# Exploring a nanobody interface with a GIY-YIG domain protein

The target, a GIY-YIG domain-containing protein from Pseudomonadota: MSFFQHVVYKITFPNGKIYVGMDIGNPGHSIRYFGSWDRDLVSRDFTREQLADFTLRKQILFESNDKAEIARMESHFIRELRSNEPAIGYNQTHRGQPIPEPKDQ

The starting nanobody: QVQLQESGGGLVQAGSSLRLACAATGSTSSIYIMGWYRQAPGKQRGMVAIISRRGNIDYADSVKGRFTISRDNAKNTVYLQMNSLKPEDTATYYCHALDLDINAPTSPSRHYWGQGTQVTVSS

The predicted pose of the binder on its target:
């Protein structure tokens, strides 16, 4: 069994909100890395008792050895899952703003 | 469960074209991304081209301008038109599907892979 290379991942919080992130660490880094989501944004949505029993689900969405592909796919999934919209997720890139559709080439 | 069936591989001369197809069957209602990956002997599997249900496309740099991905959502089928083939394109090509329900963000996602089809480009 080989470790994951670079990944794009989704975190699901107990309230159903999400966070989309990328992990460009060495192979296997993603086993322990659960993202750098904003502590203050997330903690506003939970009581202290809920945080004491706090379950996060991480799902790998995309894997590549090419960091440029990872960056593009992270942006794509933030856009498509709308994880930068406060009602849906905790991503801060373009927070509160619709992400424009990419232009055709 | 989703099943992926590839077709269209073969042995061709450099400069030739091939068209790959991949049909998805089974529980396909939340298949969000379909695409093609390739693996040559001794190399890691890499993305070639992917297309979302909404038509968003990404290509590996090495194939831009030569390969075109398209998708028929009604048939749950993805196509890869490969023009100006080079010996470096020789690989096993795998169809991939990502089951991801963008309207149900807590739902599990799943990755599905085809068995692969060989593309060999001779000089």
């Amino acid at each position: 069994m080989s470790f994951f290379q670079h990944v794009v991942y989704k975190i699901t919080f107990p309230n159903g909100k999400i966070y989309v992130g990328m992990d460009i660490g060495n192979p296997g880094h993603s086993i322990r890395y659960f993202g750098s989501w904003d502590r203050d944004l997330v903690s506003r949505d939970f009581t202290r008792e809920q945080l004491a029993d706090f379950t996060l689900r991480k799902q790998i969405l995309f894997e590549s050895n090419d960091k440029a592909e990872i960056a593009r796919m992270e942006s794509h999934f933030i856009r498509e899952l709308r994880s930068n919209e406060p009602a849906i997720g905790y991503n801060q890139t373009h927070r509160g703003q619709p992400i424009p559709e990419p232009k055709d080439q | 469960q989703v099943q992926l069936q590839e077709s269209g591989g073969g042995l061709v001369q450099a400069g030739s074209s091939l068209r790959l197809a991949c049909a998805a069957t089974g529980s396909t209602s939340s298949i969000y991304i379909m695409g093609w990956y390739r693996q040559a002997p001794g190399k890691q599997r890499g993305m070639v081209a992917i297309i979302s249900r909404r038509g968003n496309i990404d290509y590996a740099d090495s194939v831009k301008g030569r390969f075109t991905i398209s998708r028929d959502n009604a048939k749950n089928t993805v196509y890869l038109q490969m023009n100006s083939l080079k010996p470096e394109d020789t690989a096993t090509y795998y169809c991939h599907a990502l089951d991801l329900d963008i309207n149900a963000p807590t739902s599990p996602s799943r990755h599905y892979w085809g068995q692969g089809t060989q593309v060999t480009v001779s000089s």

The site spans a helical surface, including target Arg72, Met73, His76, Phe77, Glu80 and Leu81, and strands bearing Lys10, Thr12 and Arg57 through Phe62. The binder's CDR1 and CDR2 loops meet the helical surface, while CDR3 also reaches the strands. Numbering runs sequentially along each chain, without an antibody scheme.

Every structure and binding outcome here is computed, and none is measured. Each design modifies the reference, meaning the best binder so far.

## Ser109 to Leu

If Ser109 to Leu is applied to the binder, predicted binding stays about flat. This CDR3 serine only grazes target Gln59, Ile60 and Leu61. Leucine rests against Gln59 and Leu61 without evident benefit, so the starting nanobody remains the reference.

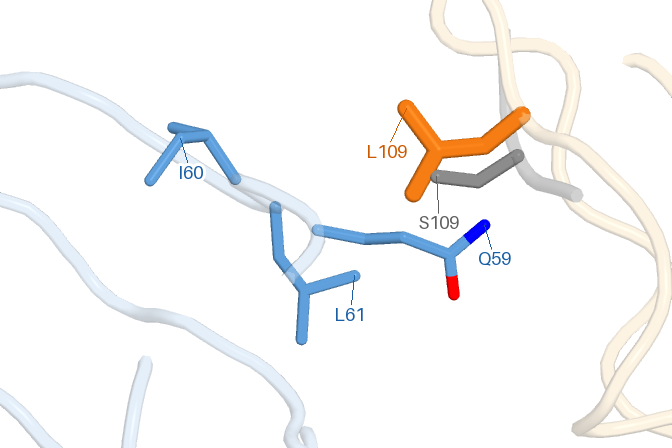
Ser109 to Leu beside target Gln59, Ile60 and Leu61, with the old side chain gray, the new one orange and target residues blue. Throughout, dashed lines are the polar contacts of just the one model drawn; the text goes by what most predictions agree on, which may be fewer bonds.

## Ser52 to Asp, Arg54 to Phe and Asn56 to Leu

When Ser52 to Asp, Arg54 to Phe and Asn56 to Leu enter CDR2, predicted binding declines sharply. No reliable pose emerges. Removing Arg54's salt bridge to target Glu80 while adding a negative charge nearby may hurt, but the replacements cannot be judged separately.

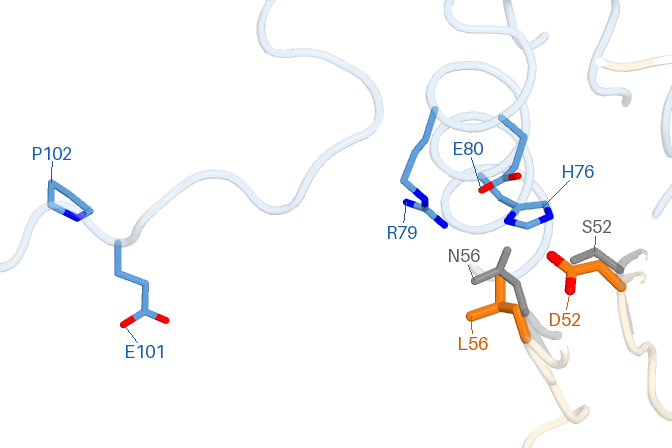
Asn56 to Leu and Ser52 to Asp near target His76, Arg79 and Glu80.

## Leu100 to Tyr, Thr106 to Trp and Pro108 to Asn

Leu100 to Tyr, Thr106 to Trp and Pro108 to Asn: a far worse predicted binder. In the reference, Leu100 touches target Phe77 and Leu81, and Thr106 touches target Thr12 and Gly16. Large rings might crowd these CDR3 positions, though the new complex is too uncertain to tell.

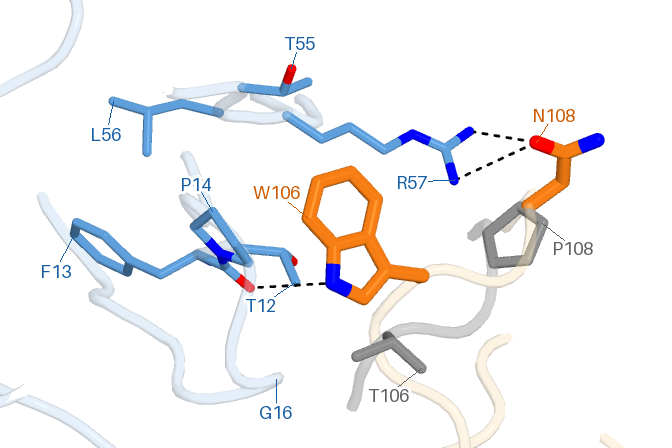
Thr106 to Trp and Pro108 to Asn near target Thr12, Gly16 and Arg57.

## Asn56 to Met, Asp58 to Glu and Leu100 to Met

If Asn56 to Met, Asp58 to Glu and Leu100 to Met are applied, predicted binding goes up. Met56 keeps the contact with target His76 and adds Met73. Glu58 retains the salt bridge to target Arg72 and now also lies against it. Met100 adds target Leu61 to Phe77 and Leu81.

Longer, flexible side chains plausibly fill the interface better, although no single replacement can take the credit. All three carry forward into the new reference.

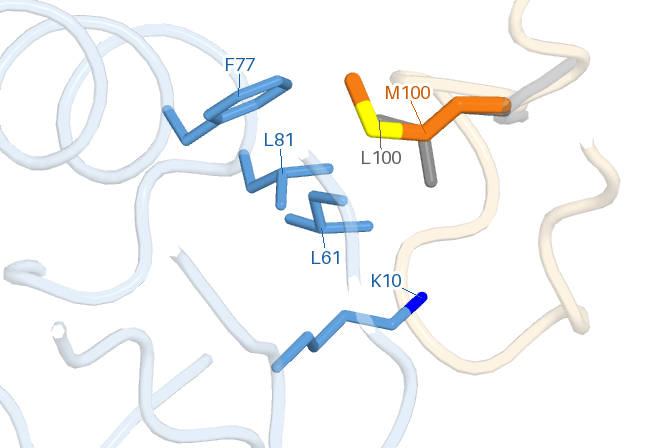
Leu100 to Met among target Lys10, Leu61, Phe77 and Leu81.

## Glu58 to Lys

When Glu58 to Lys is introduced, modelled binding declines. The salt bridge to target Arg72 disappears, and lysine instead touches target Met73 and pairs with Glu101. Binder Met47 and Ile50 also lose helical contacts. An acid facing Arg72 seems more useful than this alternative pairing.

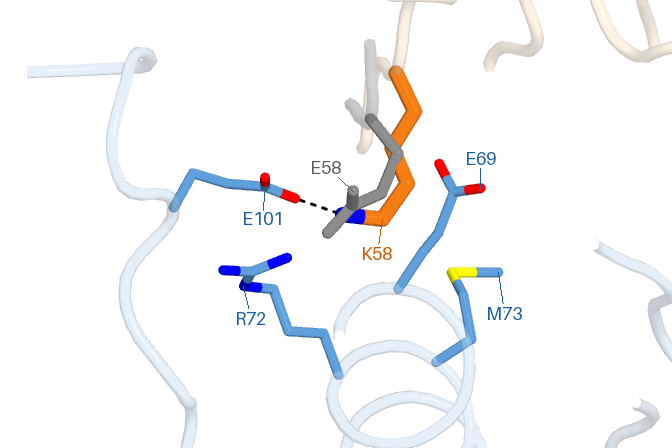
Glu58 to Lys with target Glu69, Arg72, Met73 and Glu101.

## Ser109 to Tyr

Ser109 to Tyr: a much weaker binder in the prediction. Serine's backbone hydrogen bond to target Gln59 gives way to packing against Gln59 and Ile60 and a hydrogen bond to the Ile60 backbone. These contacts do not explain so large a loss.

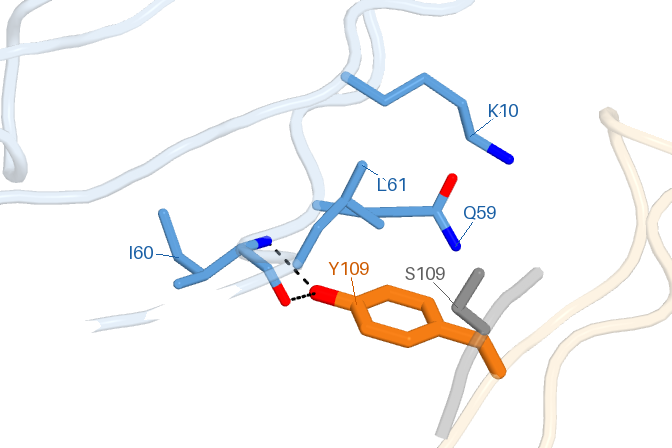
Ser109 to Tyr beside target Gln59, Ile60 and Leu61.

## Tyr32 to Phe, Met100 to Leu and Pro108 to Phe

If Tyr32 to Phe, Met100 to Leu and Pro108 to Phe are applied, predicted binding drops steeply. Lacking a hydroxyl, Phe32 loses the hydrogen bonds to target His76 and Glu80. Leu100 only brushes target Leu61 and Phe77, while Phe108 reaches target Phe4. Both the lost bonds and the looser packing could contribute.

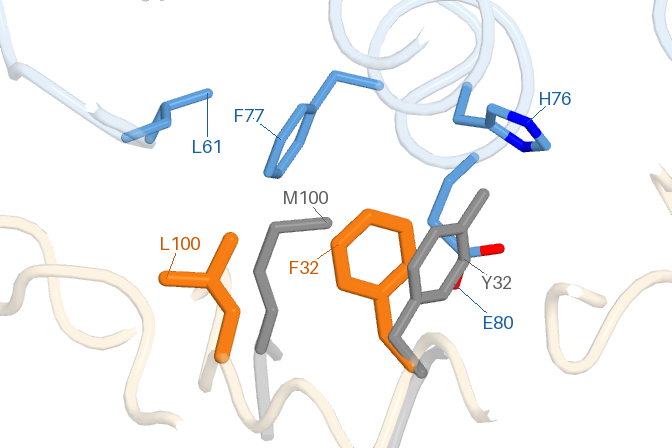
Tyr32 to Phe and Met100 to Leu near target Leu61, His76, Phe77 and Glu80, with the old binder laid onto the new pose.

## Thr106 to Asn

When Thr106 to Asn is introduced, predicted binding improves. Asparagine keeps the contact with target Thr12 and hydrogen-bonds to target Arg57 through both backbone and side chain. An amide oxygen is a good acceptor for arginine, which may outweigh the lost contact between binder His111 and target Leu61. This design becomes the reference.

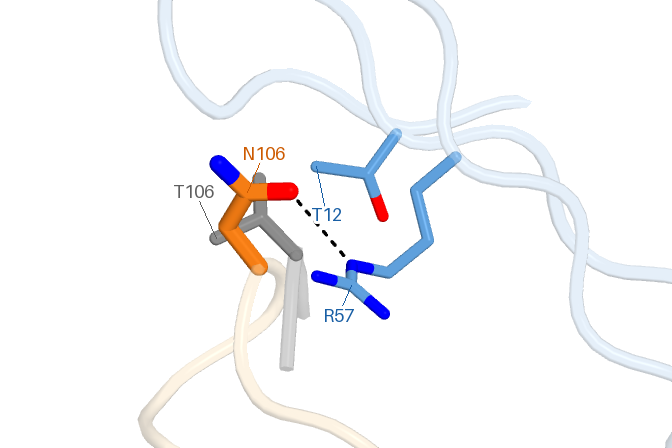
Thr106 to Asn with target Thr12 and Arg57, the old binder superimposed on the new pose.

## Ile50 to Phe

Ile50 to Phe: a far worse binder, as modelled. Either side chain in this CDR2 position touches target Phe62 and Met73, but the pose shifts, and binder Ser52 and Met56 lose contacts with target Glu80 and Phe77, respectively. Although other contacts form, the ring is probably too bulky here.

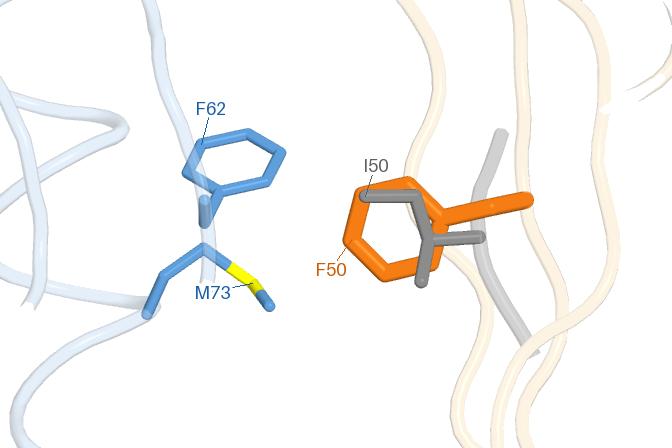
Ile50 to Phe against target Phe62 and Met73.

## Glu58 to Tyr

If Glu58 to Tyr is applied, binding is expected to go down. Tyrosine still lies against target Arg72 and Met73 but loses the salt bridge to Arg72 and the hydrogen bond to His76. Together with the lysine result, this suggests that the carboxylate matters.

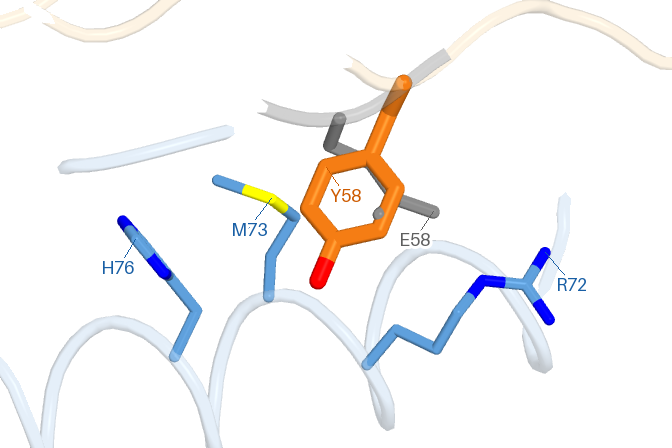
Glu58 to Tyr beside target Arg72, Met73 and His76.

## Pro105 to Gln

When Pro105 to Gln enters CDR3, computed binding declines. Proline's backbone hydrogen bonds to target Lys10 and Thr12 are exchanged for a contact with Gly16. The ring may hold the loop in a shape that presents its carbonyl to those partners.

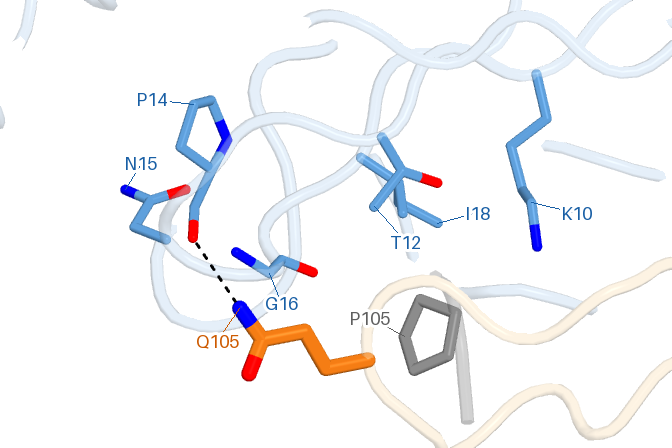
Pro105 to Gln near target Lys10, Thr12 and Gly16.

## Pro108 to Val

Pro108 to Val: essentially no change in predicted binding. Proline skims target Arg57 and Gln59, whereas valine settles against Arg57. The pose shifts, with gains and losses elsewhere that may cancel. The reference keeps proline.

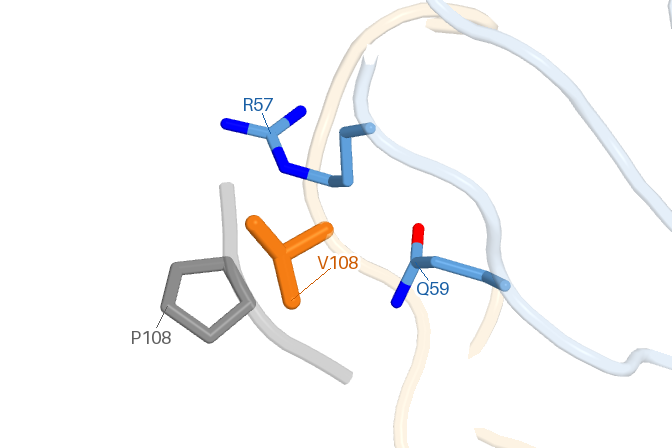
Pro108 to Val beside target Arg57 and Gln59.

## Met56 to Asn, Pro105 to Arg and Pro108 to Ser

If Met56 to Asn, Pro105 to Arg and Pro108 to Ser are applied, predicted binding falls greatly. The new residues hydrogen-bond to target Glu80, Asn15 and Arg57, respectively. These bonds apparently cannot make up for losses that include Met56's packing against target Met73, His76 and Phe77, and Pro105's backbone bonds.

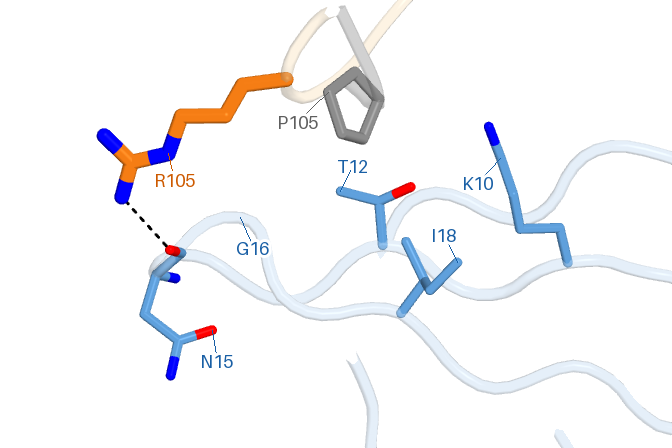
Pro105 to Arg near target Lys10, Thr12 and Asn15.

## Leu98 to Phe

When Leu98 to Phe is introduced, modelled binding holds roughly steady. Both residues contact target Leu61, so this CDR3 position seems to tolerate a ring without profiting from it. Leucine stays.

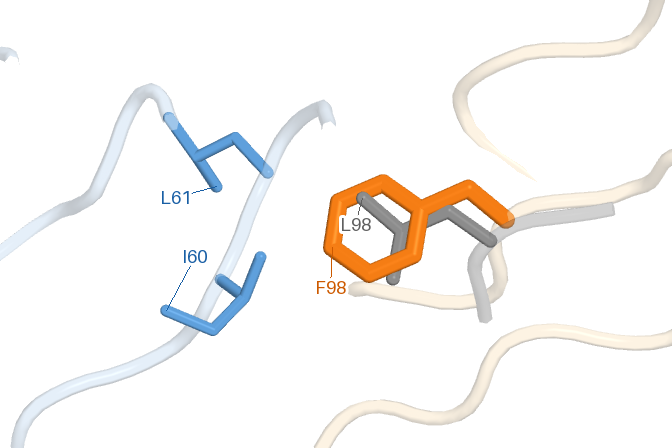
Leu98 to Phe beside target Ile60 and Leu61.

## Met100 to Asn

Met100 to Asn: a far weaker predicted binder. Packing against target Leu61 is traded for a hydrogen bond to Lys10, while binder Tyr32 and Asn106 lose hydrogen bonds to target Glu80 and Arg57. A short, polar side chain probably fits this hydrophobic patch poorly.

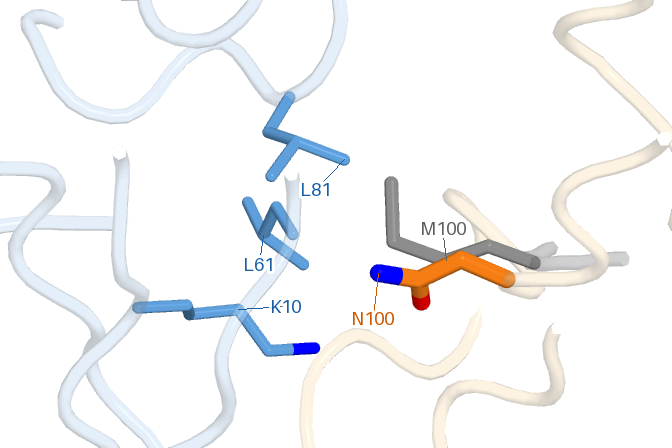
Met100 to Asn among target Lys10, Leu61 and Leu81, with the old binder laid onto the new pose.

## Pro105 to Lys

If Pro105 to Lys is applied, predicted binding goes down. Like glutamine, lysine touches target Gly16 and gives up the backbone bonds to Lys10 and Thr12. The same result from a neutral and a charged side chain points to the loss of proline as the likely cause.

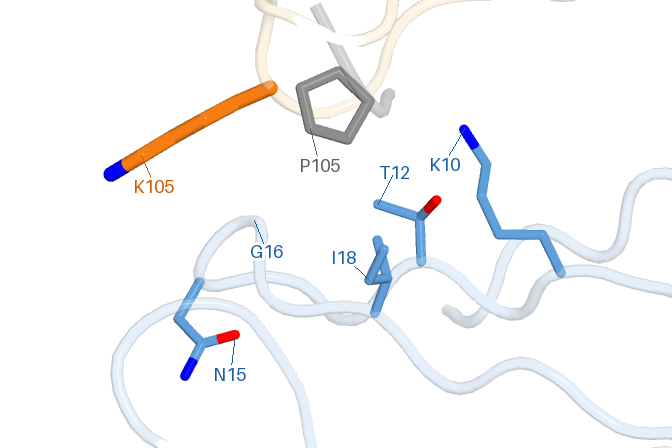
Pro105 to Lys near target Lys10, Thr12 and Gly16.

## Tyr32 to Ser, Ser52 to Tyr and Pro105 to Ala

When Tyr32 to Ser, Ser52 to Tyr and Pro105 to Ala are introduced, computed binding declines sharply. In the reference, Tyr32 and Ser52 both hydrogen-bond to target Glu80, and Pro105 holds the strands. Both regions may suffer, but there is no trustworthy pose to inspect.

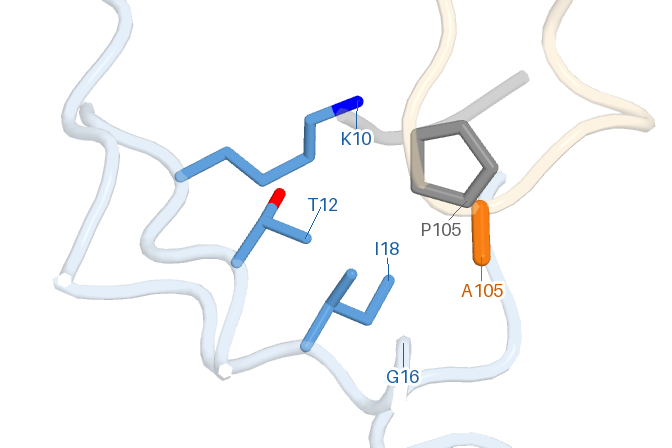
Pro105 to Ala near target Lys10, Thr12, Gly16 and Ile18.

## The resulting nanobody

The best design carries Asn56 to Met, Asp58 to Glu, Leu100 to Met and Thr106 to Asn. It has a confidently modelled interface and is predicted to bind far better than the start.

Its sequence: QVQLQESGGGLVQAGSSLRLACAATGSTSSIYIMGWYRQAPGKQRGMVAIISRRGMIEYADSVKGRFTISRDNAKNTVYLQMNSLKPEDTATYYCHALDMDINAPNSPSRHYWGQGTQVTVSS

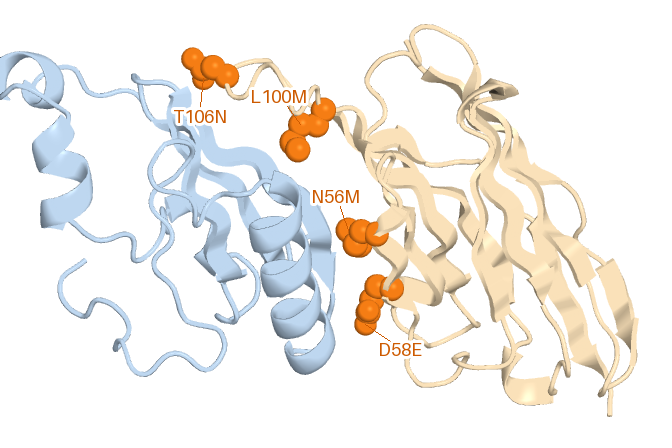
The whole final complex, with the target pale blue, the binder pale orange and the changed side chains as orange spheres.

## What this target wants from a binder

On the helical surface, the predictions favor an acid at binder position 58 facing target Arg72, and an aliphatic Ile50 against target Phe62 and Met73. Met56 covers target Met73, His76 and Phe77, while Tyr32 and Ser52 offer hydroxyls to target Glu80, though these three binder positions are changed only in combinations.

Along the strands, they favor a hydrophobic side chain such as Met100 against target Leu61, Pro105 for backbone bonds to target Lys10 and Thr12, and the Asn106 amide for target Arg57. Phe98, Val108 and Leu109 appear tolerated in the binder but add no clear benefit.

The predictions argue against a bulky ring at binder position 50 or 109, a short polar residue at 100, and loss of the acid at 58 or the proline at 105. A new hydrogen bond or salt bridge is no assurance of better predicted binding when it displaces an existing interaction.